# Matching Aromatics and Charge on a VOC Family Protein

A strand that displays phenylalanines next to charged residues sets a binder two tasks at once. The greasy rings need to be covered by something that excludes water, while the charged and polar groups around them need partners, because a charge buried without one is costly. The target here, a VOC family protein from Streptosporangiaceae, poses this problem on a surface built from strands and the loops that join them. The binder is a minibinder of 68 residues, and two of its helices, with the short loop between them, cover the site. All structures and all effects on binding described here come from computation, and none has been measured at the bench.

Target sequence: MTLGITHLVHANVVCADFDRSFDFYTRVLGARLIGRVFEFDAAADFQAILDVTGSVRCKAALLTWSDDDAATYLDLLCFADERGEPVPRTAKQPGLARLGLRVRDMTATLARIREHDVPVVAGPVTLTPMPGRHRHVLTIRDPDGTMLNLMEFPELGSGRG

Starting binder sequence: MTKFEEFDEKVRRLIGKLTEELLDELAEEFLEIYDKHPEQMDSNAHSLFQYLLELKREAKEARERRGQ

Predicted complex (target, then binder):
Amino acid sequence: MTLGITHLVHANVVCADFDRSFDFYTRVLGARLIGRVFEFDAAADFQAILDVTGSVRCKAALLTWSDDDAATYLDLLCFADERGEPVPRTAKQPGLARLGLRVRDMTATLARIREHDVPVVAGPVTLTPMPGRHRHVLTIRDPDGTMLNLMEFPELGSGRG
Amino acid sequence: MTKFEEFDEKVRRLIGKLTEELLDELAEEFLEIYDKHPEQMDSNAHSLFQYLLELKREAKEARERRGQ
């Protein structure tokens, strides 16, 4: 019927400075590391599937906000030998624009964002698409400029039992 | 043959018998191999760790279908 896609396994976020981004996603955003921070050399077929050449030293972390390691995770990846400056993206620029993350409490989120001087693109803004269905939205950037939408749904609980 | 390649052979022999608990034990064994032999880590071994996560997803979905 289709290509047989079953789920989104992960998204990759490439970073220029692994320690900076790892600290941001874990300590500031509260992500949990699945397994270890891995360091490795990319094999030839890994290089080919990414359309890169030469020996490539990688540092990677699989990060999640779920207690289920099998849920969709973020693959934070750094290429030690081919670093460059981040290229700023805007919301209208074609391509992968941003990741959406749900938060439990926007007030607590804002306090942490301010404490760590996280760049804020916009918000918080309260959207009311229908009566009694509010969404508080904040847009931030990670250390390399990747946009993140942080969303609270105040009428819903903060989790499921 | 790397320790990760030897480990993959073990995983292949266990296919069809994998529970979430056994997969957790295999993931810990993978991490112990990495801690002991980090120089043998490559993108193939990294992909193998992600494969274990996919196997865990399948084991969880199978259990949930039986629980329905």

On the target, F38 and F40 form the aromatic center of the site, with E39 and D41 alongside. The loop residues I34, G35, R36 and V37 lie at one end. L62, Y73 and D75 are on neighboring strands, and H7, V9, H10 and the acids D68 and D69 complete the surroundings.

On the binder, helix 2 brings F30, L31, Y34 and D35 to the F38 end, where D35 pairs with the target's R36. M41 sits in the loop that follows. Helix 3 then runs across the site with S43, H46, F49, Q50, L53, E54, R57 and K60. This is the first parent sequence, the one against which substitutions are judged until a variant replaces it.

## Helix 2 and the loop after it

The first variant carries L31I, on helix 2. It is expected to leave affinity about where it was, so the parent sequence stays. In the parent, L31 lies against the target's G35, R36 and F38. Isoleucine keeps the first two contacts and loses the one to F38. The two side chains are equally greasy and equal in size, differing only in where they branch, which probably explains why so little changes.

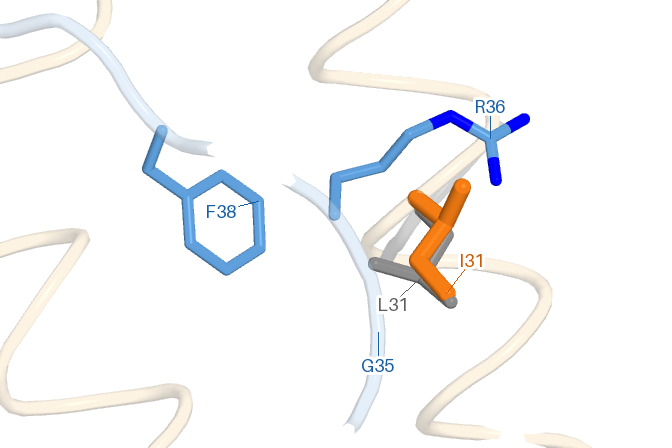
L31I in close-up, with the old side chain gray, the new one orange and the target's G35, R36 and F38 blue. Here and below, any dashes link polar atoms that lie close in one sampled model; the text counts only contacts that most of the models share.

The next variant combines P38Y, in the loop, with K56G, on helix 3. Together they bring a large predicted loss, and the parent sequence is kept. Neither original residue does much at the interface: P38 only grazes the target's E39, and K56 only grazes A70. With both replaced, the model no longer settles on a reliable placement of the binder, so there are no new contacts to interpret. Proline stiffens a loop and glycine loosens a helix, so the damage may lie in the binder's own shape, but the pair cannot show which substitution matters more.

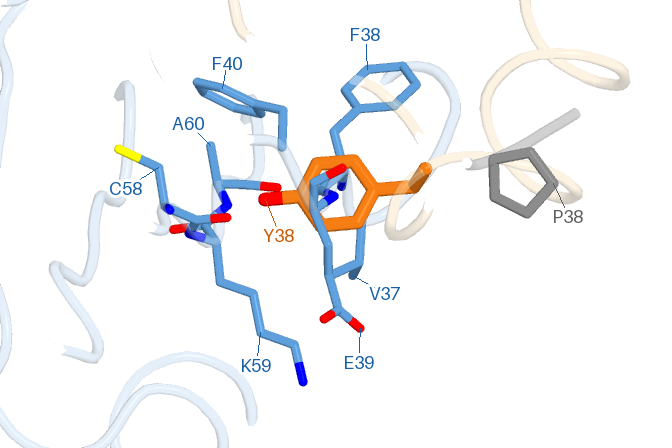
P38Y laid onto the earlier design's pose, near the target's V37, F38, E39, F40, C58, K59 and A60.

## Helix 3 opposite D75

H46E and E54Q come together in the next variant, both on helix 3. The pair is expected to reduce affinity, and the parent sequence remains. H46 starts out against the target's F38 and F40. Glutamate in its place touches only F40 and lies close to D75, another negative charge. At position 54, glutamine keeps what glutamate had, a hydrogen bond to H7 and contact with V9. Q50 even gains contact with L62 and Y73. The likeliest reason for the loss is repulsion between E46 and D75, though this variant alone cannot clear E54Q.

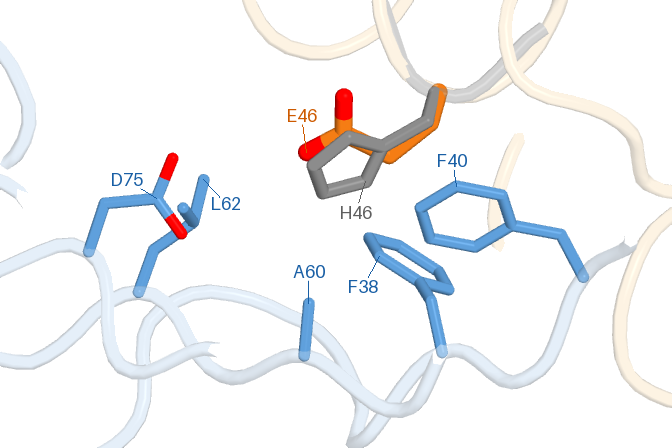
H46E in close-up, beside the target's F38, F40, A60, L62 and D75.

M41F, in the loop, and Q50K, on helix 3, are tested as a pair. This variant is expected to enhance affinity, and both substitutions carry forward into a new parent sequence. F41 meets the same two target residues that M41 did, F38 and F40. Position 50 changes its role: Q50 hydrogen-bonds to H10 and Y73, whereas K50 gives up both bonds, rests against L62 and forms a salt bridge with D75. A backbone-to-backbone hydrogen bond between S43 and the target's D41 also disappears. An opposite charge for D75 may well help, but the two substitutions arrive together, so the gain cannot be assigned to either one.

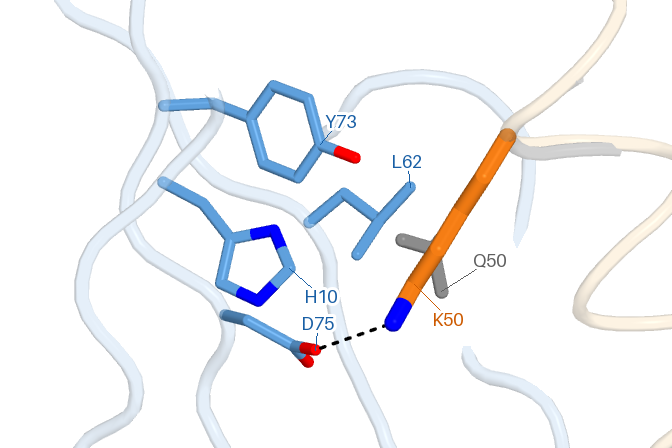
Q50K in close-up, with the target's H10, L62, Y73 and D75.

H46Y returns to the middle of helix 3, this time alone. It brings another predicted gain, and Y46 joins F41 and K50 in the parent sequence. H46 touches F38 and F40. Y46 keeps both, reaches A60, L62 and D75 as well, and hydrogen-bonds to D75. The one recorded cost is that K60 no longer rests against D68, although their salt bridge remains. Tyrosine plausibly suits this spot because it is both a large aromatic for the phenylalanines and a polar partner for the acid.

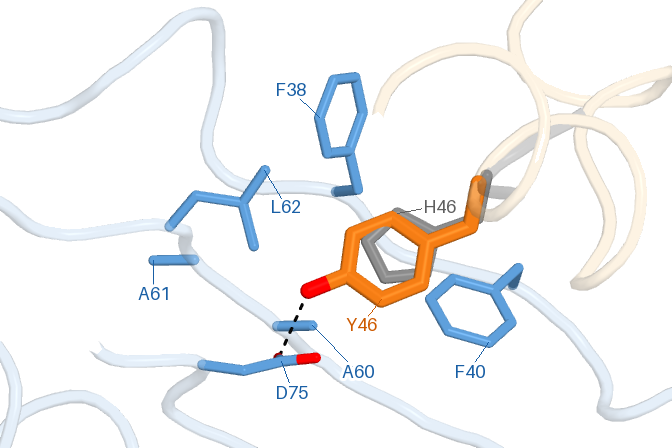
H46Y in close-up, among the target's F38, F40, A60, A61, L62 and D75.

## Helix 3 and helix 2 across the aromatic strand

L52I changes a helix 3 residue that has no steady contact with the target. Even so, it is expected to reduce affinity, and the parent sequence stands. I52 makes no steady contact either, and the only recorded change is a new salt bridge between K56 and the target's D69, which would not normally be a disadvantage. The contacts do not account for this loss.

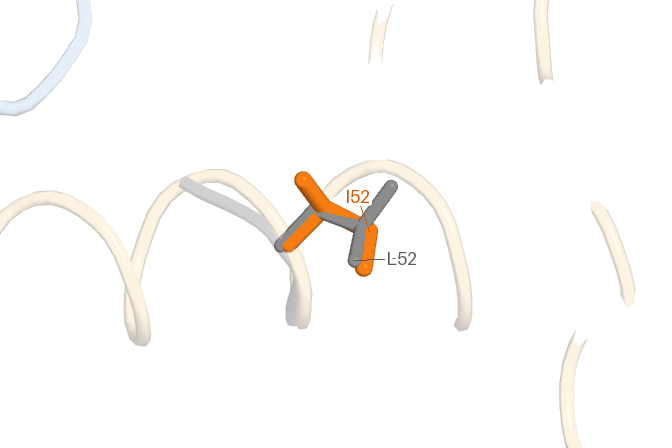
L52I in close-up, with no target residue near enough to be drawn.

The next variant pairs Y34Q, on helix 2, with E54K, on helix 3. The predicted loss is large, and the parent sequence is unchanged. Y34 begins with contacts to R36 and F38 and hydrogen bonds to the backbone of V37 and E39. Q34 keeps only the contact with F38. K54 has no steady contact, so the hydrogen bond to H7 and the contact with V9 both go. F30 also lets go of F38. Losing tyrosine's ring probably matters at such an aromatic site, but the change at position 54 could be contributing just as much.

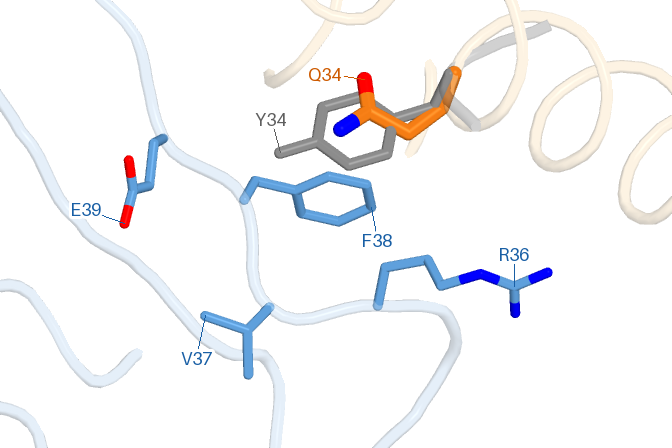
Y34Q in close-up, at the target's R36, V37, F38 and E39.

F49V, on helix 3, is a single substitution. It too brings a large predicted loss, and F49 is retained. F49 fills the space between the target's I34, G35, F38 and L62, while V49 reaches only F38. Nearby, F30 loses F38, and Y34 loses R36 and its hydrogen bond to the backbone of V37. Some contacts appear in exchange: E28 pairs with R36, D42 touches A43, and S43 regains its backbone-to-backbone hydrogen bond with D41. These do not make up the difference. Valine is probably just too small to fill the space that phenylalanine occupies.

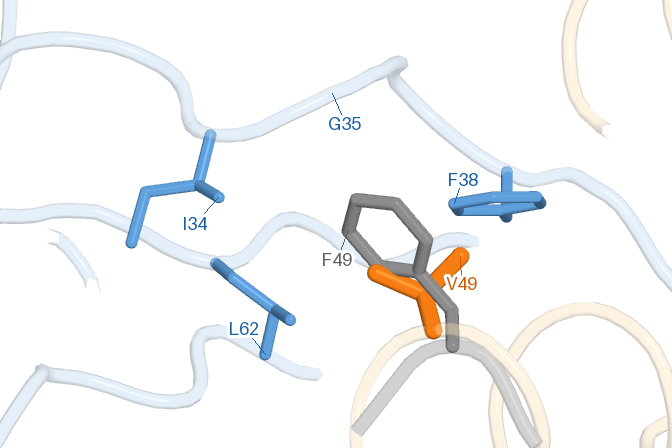
F49V in close-up, with the target's I34, G35, F38 and L62.

Y46E puts glutamate at position 46 again, now with nothing else altered. Affinity is expected to fall far, and Y46 stays in the parent sequence. Of the contacts Y46 makes with F38, F40, A60, L62 and D75, glutamate keeps only F40, and the hydrogen bond to D75 gives way to two negative charges held close together. Because this substitution stands alone, it shows that glutamate by itself is predicted to be harmful here. That supports the suspicion raised by the earlier H46E pair, without proving that E54Q was harmless.

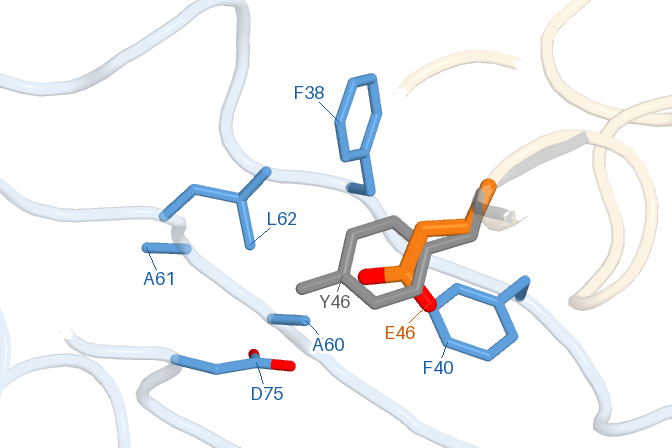
Y46E in close-up, by the target's F38, F40, A60, A61, L62 and D75.

## Helix 3 from its first turn to the loop acids

L53M, on helix 3, is expected to reduce affinity, so leucine remains. L53 touches the target's I34 and Y73. M53 touches both and D69 too, while K56 gains a salt bridge with D69. On contacts alone this looks like an improvement, so they do not explain the result. It is a useful reminder that a longer list of contacts need not mean a better predicted binder.

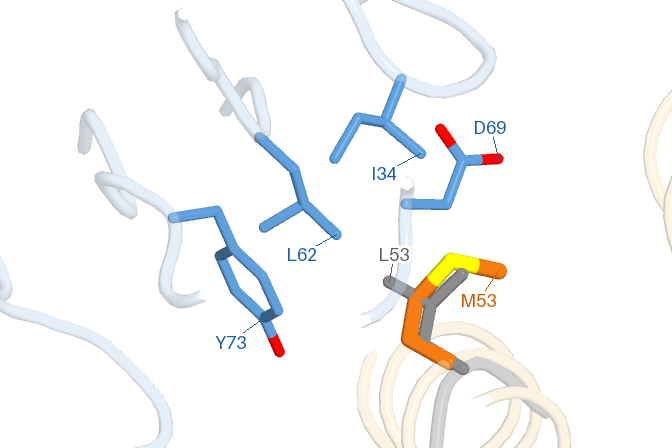
L53M in close-up, with the target's I34, L62, D69 and Y73.

L31F, on helix 2, is combined with S43T, at the start of helix 3. The pair gives a predicted loss, and neither substitution is kept. F31 touches G35 and R36 but not F38, which L31 does reach. T43 keeps its hydrogen bond to the backbone of A43 and its contact with the target's F46, but loses F40. Farther along, F49 loses G35 and E54 loses V9. Both replacements are bulkier than the originals, and the added size may disturb a close fit, though the pair does not show where.

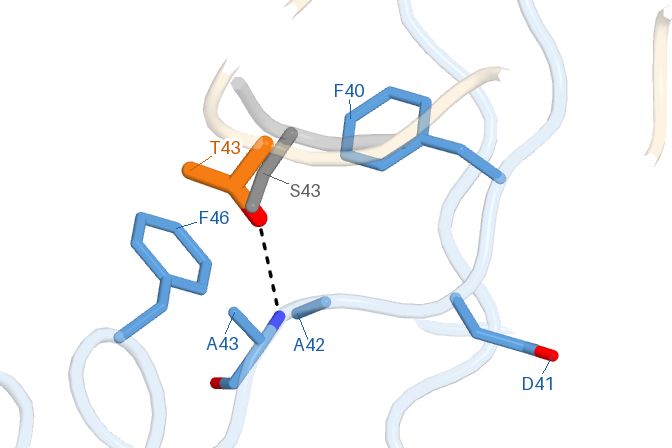
S43T in close-up, near the target's F40, D41, A42, A43 and F46.

Y34K and E54F revisit two positions already changed together. Once more the predicted loss is large, and the parent sequence holds. K34 keeps F38 but loses R36 and the hydrogen bonds to the backbone of V37 and E39. F54 touches H7 without hydrogen-bonding to it, and V9 is lost. F30 also loses F38, Y46 loses its contact with D75, and R57 loses its hydrogen bond to the backbone of A70. As with glutamine, a non-aromatic side chain at position 34 is a plausible cause, but position 54 changes here as well, so its share stays open.

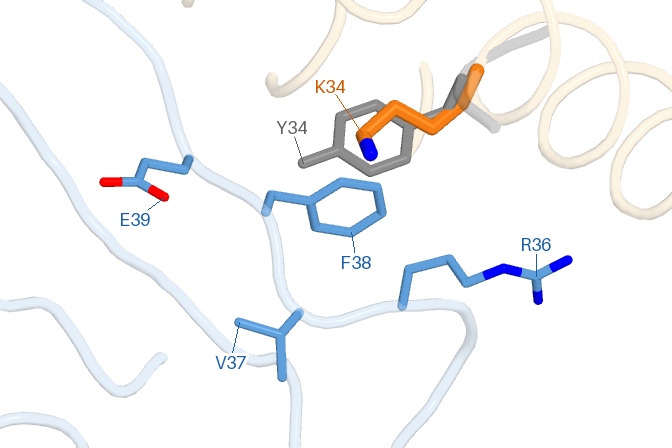
Y34K in close-up, with the target's R36, V37, F38 and E39.

D42F, in the loop, and N44F, in the first turn of helix 3, place two phenylalanines close together. Affinity is expected to drop far, and both original residues stay. D42 lies at the fringe of F40 and D41, and N44 at the fringe of A43. In the variant the model finds no trustworthy arrangement of the complex, so new contacts cannot be described. Two large greasy groups in place of small polar ones may upset this turn, but the substitutions cannot be judged separately.

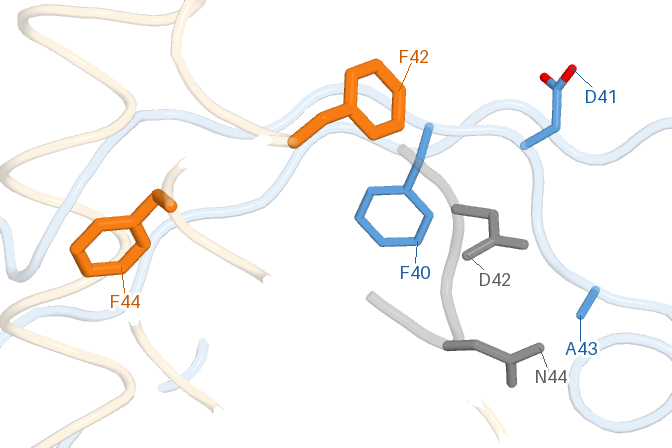
D42F and N44F laid onto the earlier design's pose, near the target's F40, D41 and A43.

Y34F, on helix 2, is joined by K60I, toward the end of helix 3. The variant is predicted to bind about as well as the parent sequence, which is therefore kept. F34 holds its contacts with R36 and F38 but cannot make the hydrogen bonds to the backbone of V37 and E39. I60 gives up the salt bridge with D68 and hardly meets it otherwise. F30 loses F38, and Y46 loses its contact with D75. So much is lost for so little change that the ring at position 34 probably matters more than its hydroxyl, unless one substitution is hiding the effect of the other.

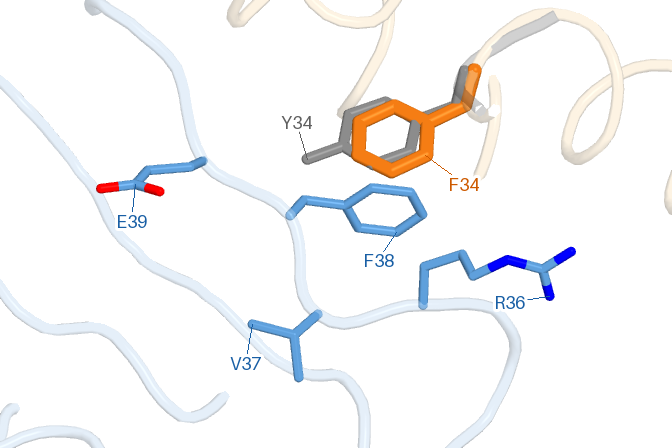
Y34F in close-up, at the target's R36, V37, F38 and E39.

## Helix 2 along its length and the end of helix 3

L23A, on helix 2, and E64I, near the end of helix 3, are made together. They are expected to enhance affinity, and both enter the parent sequence alongside F41, Y46 and K50. Neither position has steady contact with the target before or after the change. The contacts therefore give no reason for the gain, and nothing separates the two contributions.

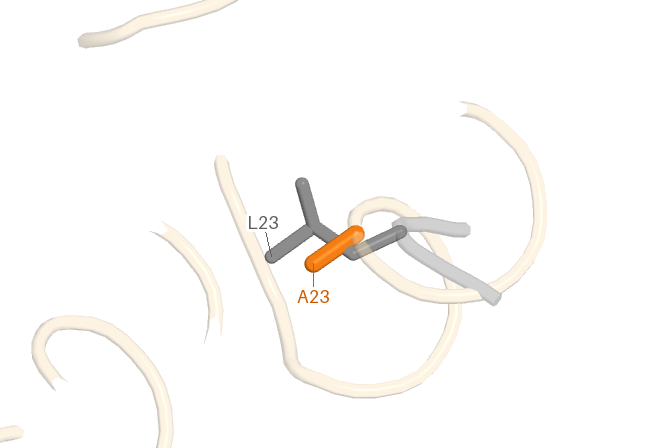
L23A in close-up, with no target residue near enough to be drawn.

F30H, on helix 2, leaves predicted affinity essentially level, and F30 stays. F30 touches the target's F38, whereas H30 has no steady contact. K50 adds contact with Y73, which may offset part of the loss. F30 appears to be a minor contributor, in keeping with how readily its contact comes and goes in other variants.

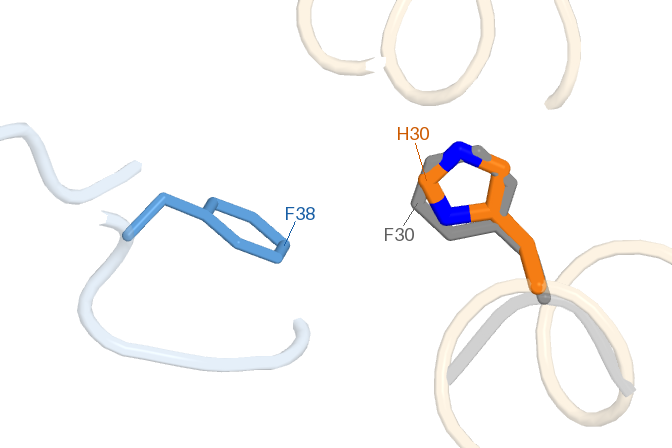
F30H in close-up, beside the target's F38.

K36E, also on helix 2, reverses a charge. No real change in affinity is predicted, and the parent sequence keeps K36. Neither lysine nor glutamate has steady contact with the target here, which fits the flat result.

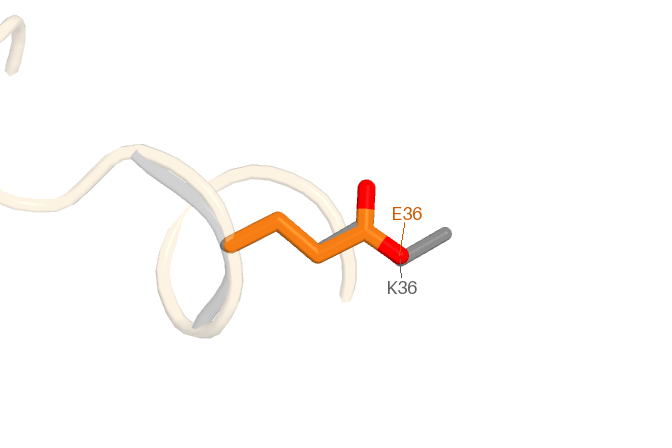
K36E in close-up, with no target residue near enough to be drawn.

The best design overall is thus the starting sequence with L23A, M41F, H46Y, Q50K and E64I. Its predicted gain over the start is large, and the model is confident of its interface.

Final binder sequence: MTKFEEFDEKVRRLIGKLTEELADELAEEFLEIYDKHPEQFDSNAYSLFKYLLELKREAKEARIRRGQ

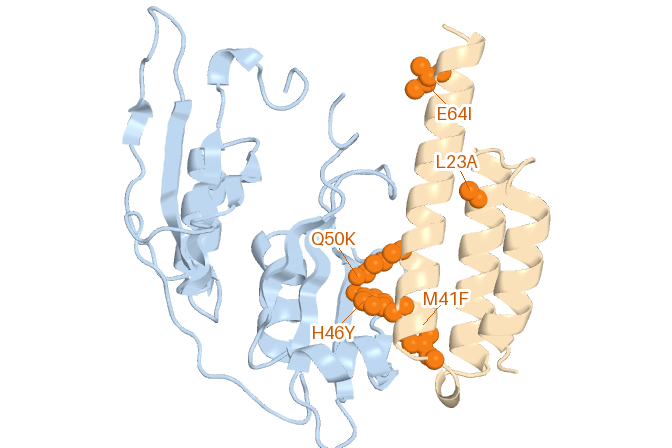
The whole final complex, with the target pale blue, the binder pale orange and the side chains that differ from the start shown as orange spheres.

## What this target wants from a binder

The predictions favor large aromatic side chains facing the F38 and F40 strand. Position 49 wants phenylalanine, since valine alone is costly. Position 46 does best with tyrosine, which covers the phenylalanines and hydrogen-bonds to D75. Histidine is weaker there, and glutamate is poor. Position 34 seems to need an aromatic ring, with tyrosine and phenylalanine both workable, although every variant there also changes a second position. Position 41 can use phenylalanine, but its benefit is not separated from that of K50.

The acid D75 favors a positive or hydrogen-bonding partner. K50 and Y46 supply these, and a negative charge beside it is best avoided. At position 54, glutamate is the sensible choice for H7 and V9, though no variant tests it alone. D35 and R57 make polar contacts with R36, H7 and A70 that are reasonable to keep, but they are untested. The salt bridge from K60 to D68 may be dispensable.

Leucine serves well at position 31, where isoleucine is tolerated, and is preferred at positions 52 and 53 for reasons the contacts do not reveal. Serine at position 43 is a safe choice, as the bulkier threonine appears only in a losing pair. Paired changes at 38 with 56, and at 42 with 44, are best avoided, even though those residues hardly meet the target. Positions 30 and 36 tolerate the substitutions tried. The gain from A23 and I64 is a reminder that residues away from the interface can also affect predicted affinity.